The target, an AraC-type DNA-binding protein from Pedobacter (possibly a single domain of it): MKTEELWFKKPRLNQAGKADLENFMQENFRLNLEVKELALLTGRSLATFKRDFEKTFRTSPKRWIQQRRLEEAFIMIKEQGKRPSEVYDELGFESFSHFSFSFKQYFGTNPSNIQSSRFIPVMLNQNK

The starting binder, a 120-residue nanobody: DVQLVESGGGLVQAGGSLGLSCAASGTIYRSLLMGWYRQAPGKQREMVATSFLGVDTIYADSAKGRFTISRDNAKNTVYLQMNSLKPEDTAVYYCNYAYTGYPDPKDNYWGQGTQVTVSS

The two are predicted to dock like this:
């Protein structure tokens, strides 16, 4: 079987002929890969990958992936009506406890609380 | 540095329509909140519409049914379509982007504003 159908989606190339990090990460954030494996899949050394990643996203690969998974979880729960217990494993979180804690740290509320008809984030209250 | 630039303001007659846009200069890859606020002379700035992750949209009561917020994440741009405009909609309209990227979850960006004037 071909690798491009089984476990990761190949990235588009950027203007320099390197894998486009934004495209690659958006297509593959659910996979539980080590940073060195991400570097290899994008055709970069580990050092170059970390440097390019920090320049592109202003954060580390591990933090970016966790945040992106949490944002996807929010969408799946809110828009698609999925239960938090259904989404955490699908997104690559190893446990519900870690998912729930991380979700609360990032959004300021438990995953179960966003299923109501409206959610007002703490950041919106600060803008008032 | 990130700067937000609003455009699309102007003078319009009551009952008319305007489309506002706000584009970010600089690097903002993800914004959890993209929204529009307004401030009329002598009044406090008030929320008009806000979009959380593109799936949770909140409108002020004065805007419901007339205004529509939308966003284009690829262009890092937020829009406000304003229909059925009334003289009381006259204000300076500001866009707001809130980015919560680690390690600084407090990043909060405001535009300089665009004037909307609705004549009776």
């Amino acid at each position: 079987m071909k690798t491009e159908e089984l476990w990761f989606k190949k990235p588009r190339l950027n203007q320099a002929g390197k894998a486009d990090l934004e495209n690659f990460m958006q297509e593959n954030f659910r996979l539980n890969l080590e940073v060195k494996e991400l570097a290899l899949l994008t055709g970069r050394s580990l050092a170059t990958f970390k440097r390019d990643f920090e320049k592109t996203f202003r954060t580390s690969p591990k933090r970016w992936i966790q945040q992106r998974r949490l944002e996807e979880a929010f969408i799946m729960i809110k828009e698609q009506g999925k239960r938090p217990s259904e989404v955490y494993d699908e997104l690559g979180f190893e446990s519900f406890s870690h998912f729930s804690f991380s979700f609360k740290q990032y959004f300021g509320t438990n995953p179960s609380n966003i299923q109501s008809s409206r959610f007002i984030p703490v950041m919106l209250n600060q803008n008032k | 540095d990130v700067q937000l630039v609003e455009s699309g303001g102007g003078l319009v007659q009551a009952g008319g329509s305007l489309g506002l846009s706000c584009a970010a200069s600089g690097t903002i890859y993800r914004s959890l909140l993209m929204g529009w606020y307004r401030q009329a002379p002598g009044k406090q700035r008030e929320m008009v519409a806000t979009s959380f992750l593109g799936v949770d949209t909140i409108y002020a009561d004065s805007a419901k049914g007339r205004f529509t917020i939308s966003r284009d994440n690829a262009k890092n741009t937020v829009y406000l379509q304003m229909n059925s405009l009334k003289p009381e909609d006259t204000a300076v309209y500001y866009c707001n982007y809130a980015y919560t990227g680690y390690p600084d979850p407090k990043d909060n960006y405001w535009g300089q504003g665009t004037q909307v004037t609705v004549s009776s």

The site is largely helical. In the starting model, the binder's CDR2 loop lies against a hydrophobic patch formed by target F74, I75 and F107, with E71 and K78 at its edges. CDR1 reaches target E71, Y106 and the loop carrying M123 and L124. Residues are numbered sequentially along each chain, without an antibody numbering scheme.

Every structure and every effect on binding here comes from computation, not experiment. Each variant carries substitutions in the binder and is compared with the parent sequence, the best design so far.

## Variant 1: L32V/F52E

Binder L32 in CDR1 packs against target E71, Y106 and M123, while F52 in CDR2 rests on target F74, F107, F119 and P121. Predicted binding after L32V/F52E is reduced, and the parent stays.

The variant has no reliable pose. A carboxylate is a poor match for an aromatic patch, which makes F52E a plausible cause, though the shorter valine may contribute.

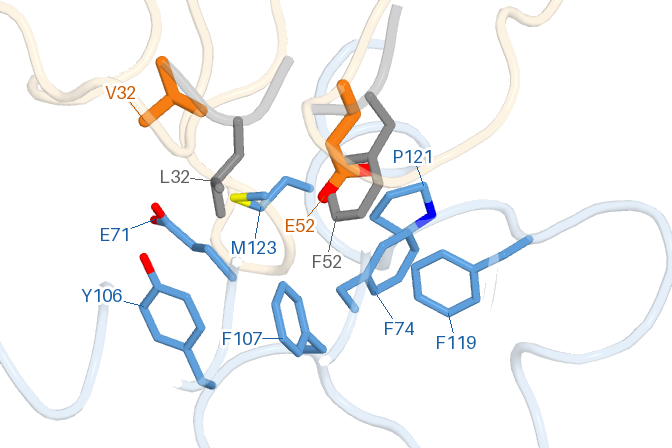
L32V/F52E overlaid on the parent's pose near target E71, F74, Y106 and F107, with old side chains in gray, new ones in orange and target residues in blue. Dashes in these pictures mark polar contacts in a single prediction; the discussion ignores those that don't recur across predictions.

## Variant 2: Y29S/D56E/Y102R

Binder Y29 packs on target T56 and hydrogen bonds to its backbone. Binder D56 forms a salt bridge with target K78, and Y102 only grazes target R58, R63 and Q67. The variant is predicted to bind about as tightly as the parent, which is retained.

Glutamate preserves the charge facing K78, but without a trustworthy pose, the contacts cannot explain the tie.

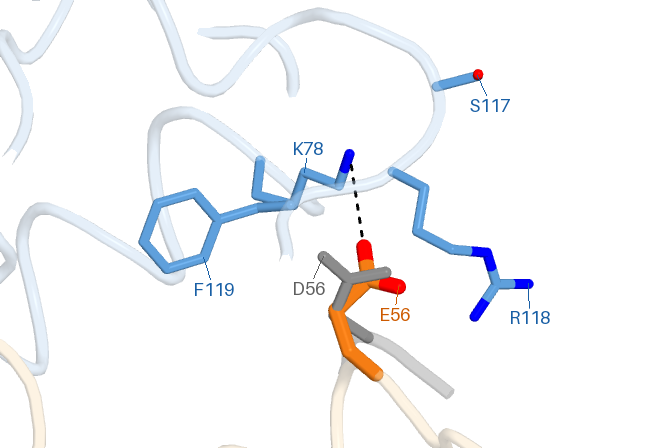
D56E beside target K78, S117, R118 and F119.

## Variant 3: Y29F/L32Y/Y99G

Binder Y29 sits on target T56, and L32 on target E71, Y106 and M123. Y99 in CDR3 has no consistent partner. The computed call for Y29F/L32Y/Y99G is a gain, and it becomes the parent sequence.

The nanobody shifts. F29 now packs on target F57, while Y32 brushes target R58 and G99 brushes target M123. Binder D56 and T57 engage target R118, but binder R30 loses its bonds to target Q67 and E71 and ends up near the like-charged R68. Aromatic packing at 29 or the room freed at 99 may favor the new seating, though no substitution can be credited alone.

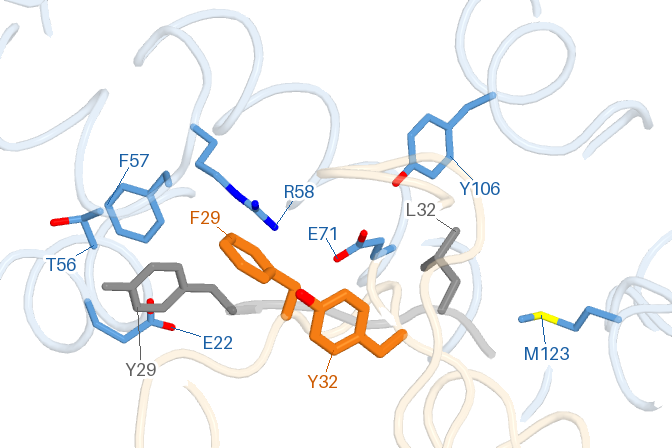
Y29F and L32Y among target T56, F57, R58, E71, Y106 and M123.

## Variant 4: L33I

Binder L33 in CDR1 now packs on target I120 and P121. L33I against the parent is predicted to be far weaker, so it is set aside.

No dependable pose emerges. Isoleucine is as hydrophobic as leucine but branches closer to the backbone, a shape that may fit poorly in this parent's arrangement.

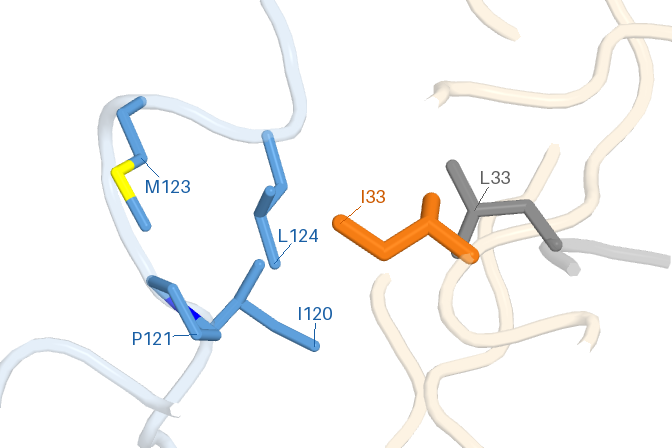
L33I next to target I120, P121, M123 and L124.

## Variant 5: S31D/A98I/Y102L

Binder S31 lightly touches target E71 and Y106. In CDR3, A98 packs on target M123, and Y102 on target T59 and Q67. The S31D/A98I/Y102L form performs far worse than the parent in the model and is dropped.

Its placement is uncertain. Aspartate could repel target E71, isoleucine could crowd M123, and leucine gives up a broad aromatic face.

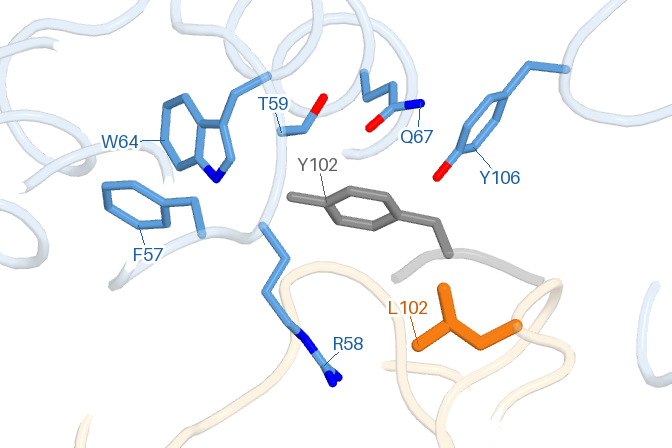
Y102L overlaid on the parent's pose near target T59, W64, Q67 and Y106.

## Variant 6: L33Y/N108S

Binder L33 lies against target I120 and P121, and N108 against target K128. Predicted affinity for L33Y/N108S goes down sharply, leaving the parent in place.

The model cannot settle on a pose. Since L33I also hurts this parent, a close fit around leucine seems likely here, although N108S is not tested separately.

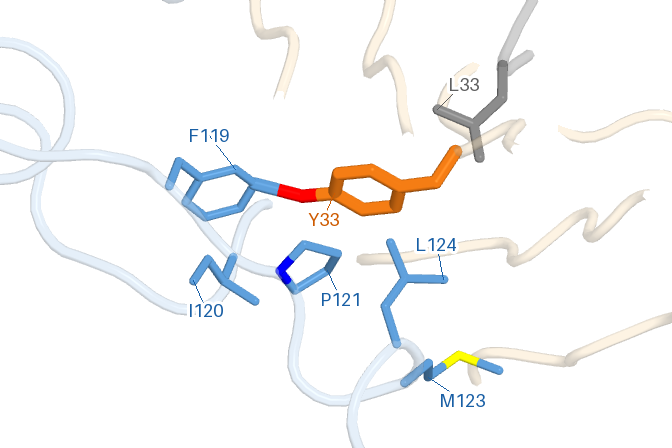
L33Y beside target F119, I120, P121, M123 and L124.

## Variant 7: F52W/T100S

Binder F52 contacts target F74, F107 and F119, and T100 packs on target P121. Modelled binding after F52W/T100S is greatly reduced, and neither substitution is kept.

There is no reliable pose to inspect. Tryptophan remains aromatic but may be too large for the patch, while serine removes a methyl group that could help with packing.

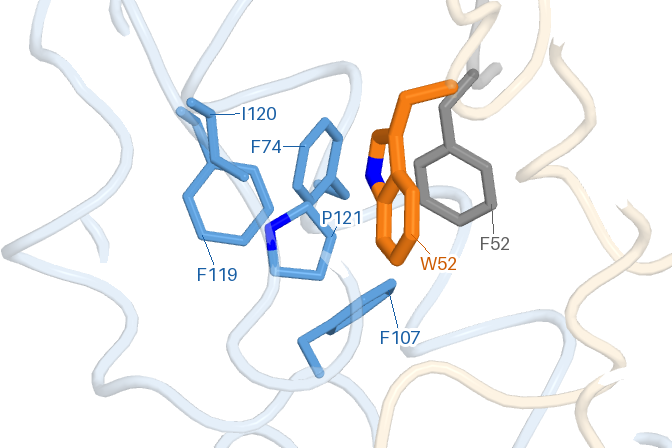
F52W among target F74, F107, F119 and P121.

## Variant 8: F52T/D107P

Binder F52 sits on the same target phenylalanines, and D107 in CDR3 forms a salt bridge with target R58. The variant is expected to bind far less tightly than the parent and is discarded.

Its pose is unresolved. Threonine would cover little of the patch, and proline removes a charge while constraining the loop. Charged, larger and smaller replacements for F52 have all accompanied losses, suggesting that phenylalanine fits well, though each came with another substitution.

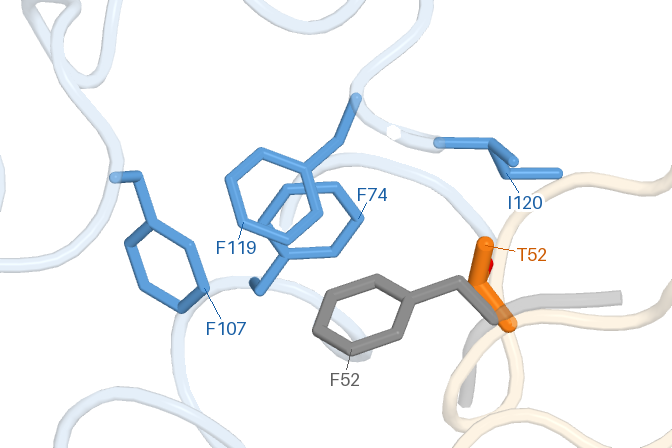
F52T overlaid on the parent's pose near target F74, F107 and F119.

## Variant 9: R30W/A98E/G99D

Binder R30 hydrogen bonds to target Q26 and packs on target R68 despite their shared charge. A98 packs on target M123, which G99 just reaches. The computed call for R30W/A98E/G99D is a large loss, so the parent stands.

No convincing pose is found. Tryptophan would remove the repulsion but probably the hydrogen bond too, and two carboxylates beside a methionine could be costly to bury.

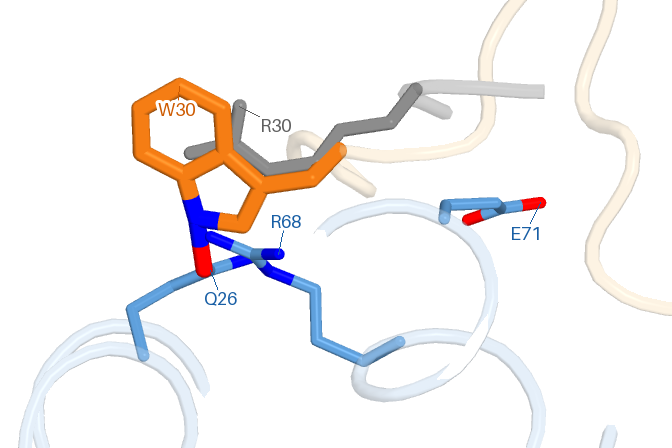
R30W near target Q26, R68 and E71.

## Variant 10: P105L

Binder P105 in CDR3 makes no lasting contact with the target. P105L against the parent is predicted to be stronger, and it is carried forward.

L105 itself only skims target R58, T59 and R63, but the pose moves. Binder R30 regains its salt bridge with target E71, and Y32 packs on target Y106 and M123. Binder D56 and T57 lose their hold on target R118 and F119. The benefit is probably indirect: releasing proline's backbone constraint may let CDR3 reshape and the neighboring loops settle differently.

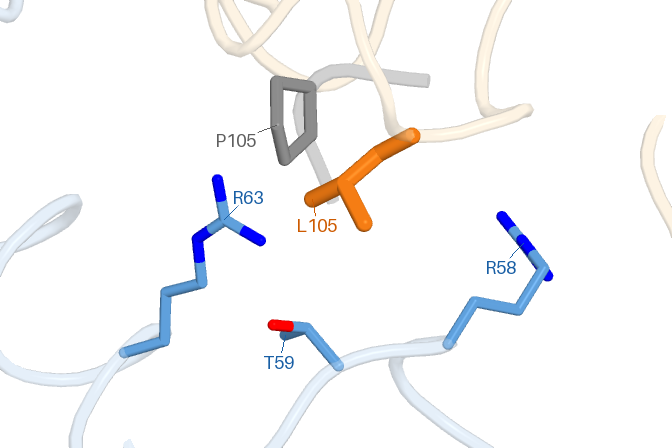
P105L near target R58, T59 and R63, with the earlier binder overlaid on the variant's pose.

## Variant 11: F29N/Y109A

Binder F29 now packs on target E22 and T56, and Y109 hydrogen bonds to target R58. The F29N/Y109A form performs far worse than the parent in the model and is not kept.

The variant cannot be placed reliably. Losing either ring could matter, although serine at 29 was part of a tie earlier, so an aromatic there may count only in some settings.

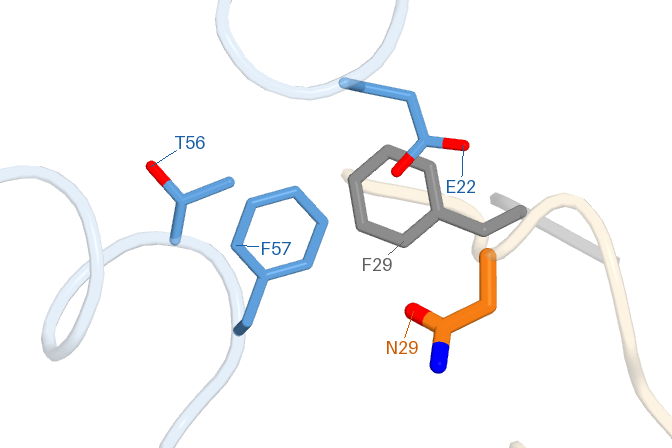
F29N overlaid on the parent's pose near target E22, T56 and F57.

## Variant 12: G99D/Y102R

The backbone of binder G99 hydrogen bonds to target Q67, and Y102 packs on target R63, Q67 and Y106. Predicted affinity for G99D/Y102R falls steeply, and the parent is unchanged.

No firm pose results. Aspartate may hinder the backbone's close approach, and arginine would bring positive charge toward target R63. Y102R was part of the tie in variant 2, when that position was hardly engaged, so any cost probably depends on the pose.

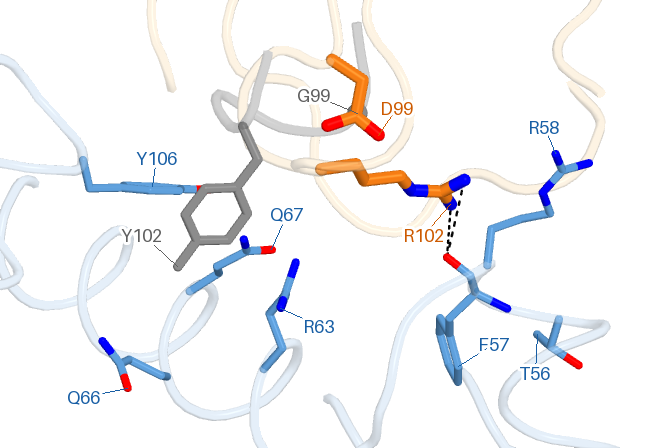
G99D and Y102R near target R58, R63, Q67 and Y106.

## Variant 13: G99Y/Y102V

The same binder residues are involved, G99 bonded to target Q67 and Y102 lying on target R63, Q67 and Y106. Computed binding after G99Y/Y102V is much reduced, so the parent remains.

The pose is again uncertain. Restoring tyrosine at 99 may crowd a spot now suited to glycine, while valine at 102 offers less surface for packing.

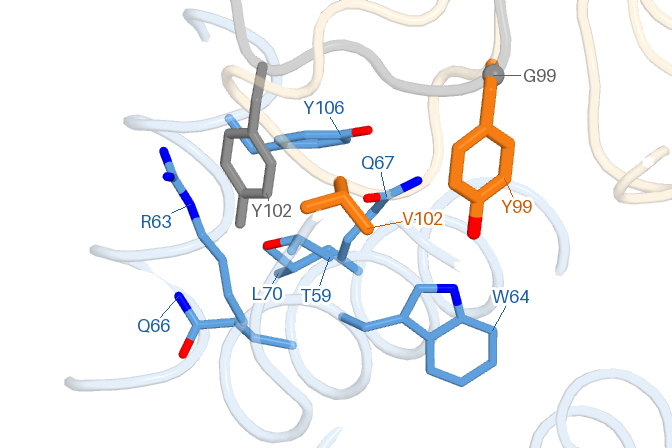
G99Y and Y102V overlaid on the parent's pose near target R63, W64, Q67 and Y106.

## Variant 14: L53F/D56E/I58T

In CDR2, binder L53 packs on target E71, F74 and F107. D56 sits at the fringe of target F74 and K78, and I58 packs on target P121 and L124. The variant is predicted to bind far less tightly than the parent and is rejected.

No credible pose is available. D56E appeared in the earlier tie, so crowding by phenylalanine at 53 or lost hydrophobic contact at 58 seems the likelier cause.

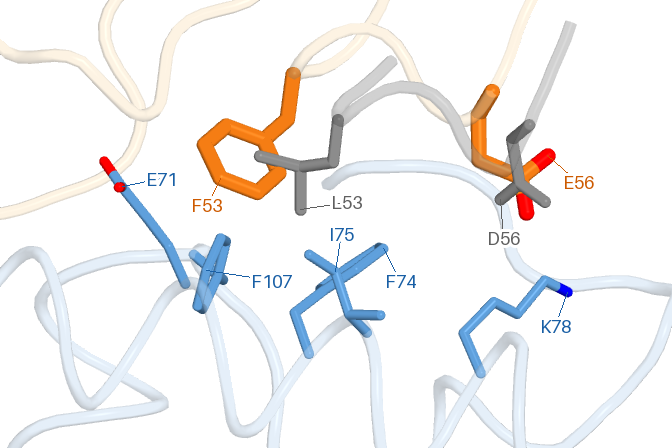
L53F and D56E beside target E71, F74, I75, K78 and F107.

## Variant 15: R30S/Y32R

Binder R30 forms a salt bridge with target E71 and lies against target R68. Y32 packs on target Y106, F107 and M123. The modelled call for R30S/Y32R is a large loss, and the parent carries on.

The model gives no secure placement. Serine cannot make the salt bridge, and arginine at 32 would put a charge against a mostly hydrophobic surface. Either could account for the drop.

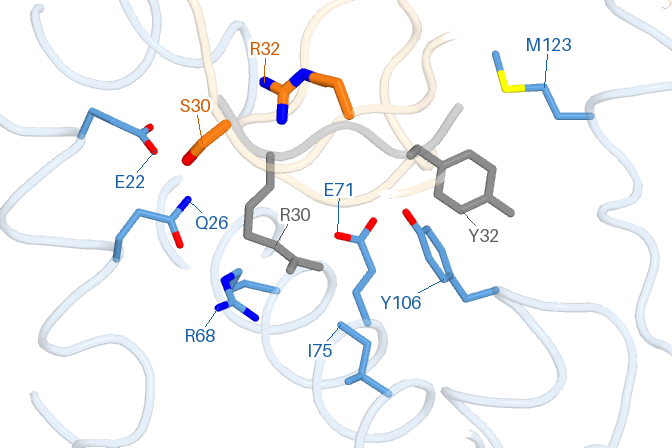
R30S and Y32R overlaid on the parent's pose near target R68, E71, Y106 and M123.

## Variant 16: L33I/T57E

Binder L33 now packs on target M123 and L124, and T57 has no steady partner. L33I/T57E against the parent is predicted to be stronger, and it becomes the parent sequence.

I33 makes only glancing contact with target M123 and L124, and E57 still has no partner. The pose shifts, adding packing of binder F52 on target M123, V55 on target K78 and T100 on target W64. Binder R30 leaves target R68 and E71, and Y32 leaves target Y106.

Local contacts do not explain the gain. L33I alone was strongly unfavorable in variant 4, but that parent lacked P105L and sat differently. The reversal could reflect the changed background, T57E or both.

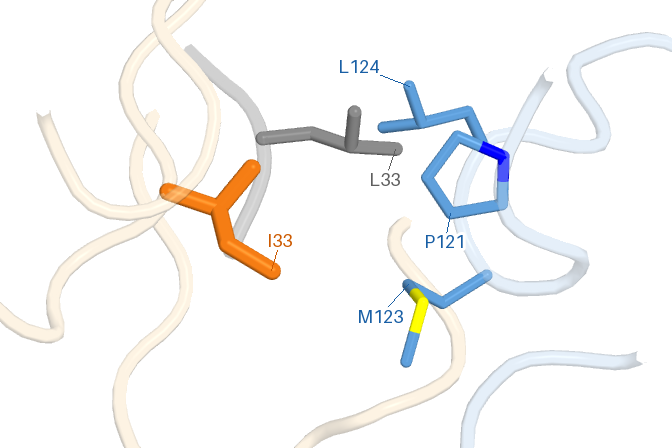
L33I beside target P121, M123 and L124.

## What the target wants

The best design overall carries Y29F/L32Y/L33I/T57E/Y99G/P105L. It ranks far above the start in predicted binding, with a moderately confident interface.

Its sequence: DVQLVESGGGLVQAGGSLGLSCAASGTIFRSYIMGWYRQAPGKQREMVATSFLGVDEIYADSAKGRFTISRDNAKNTVYLQMNSLKPEDTAVYYCNYAGTGYPDLKDNYWGQGTQVTVSS

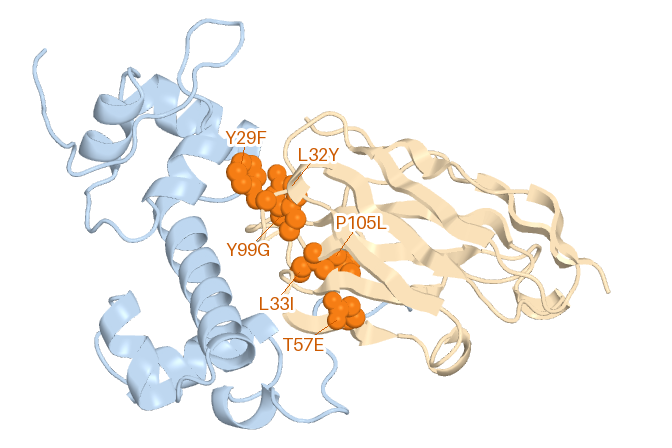
The whole final complex, with the target in pale blue, the binder in pale orange and side chains that differ from the start as orange spheres.

The predictions favor a hydrophobic CDR2 as the anchor. Binder F52 covers target F74, F107, P121, M123 and L124, while L53 and V55 pack around target F74 and I75. Binder T50 and I58 meet target L124, and D56 supplies a negative charge for target K78. Phenylalanine at 52 and aliphatic side chains at 53, 55 and 58 are the best-supported choices.

CDR1 changes partners as the pose moves. In the final model, binder F29 packs on target E22, N23 and Q26, and Y32 packs on and hydrogen bonds to target E22. Binder S31 hydrogen bonds to target Q26, and R30 pairs with target E79. The models favor aromatics at 29 and 32, a positive charge at 30 and a compact aliphatic residue at 33, whose best shape depends on context.

In CDR3, they favor glycine at 99, tyrosine at 102 and leucine over proline at 105. Binder T100 lies among target W64, Q67, R68 and E71, where a small side chain can both pack and hydrogen bond.

The predictions argue against charging or resizing position 52, adding bulk or acids at 98 and 99, and stripping aromatic rings from engaged positions. Most of these warnings come from combined substitutions, so they are provisional. Every predicted gain comes with a shift in pose, so a substitution is best judged in the parent that will carry it.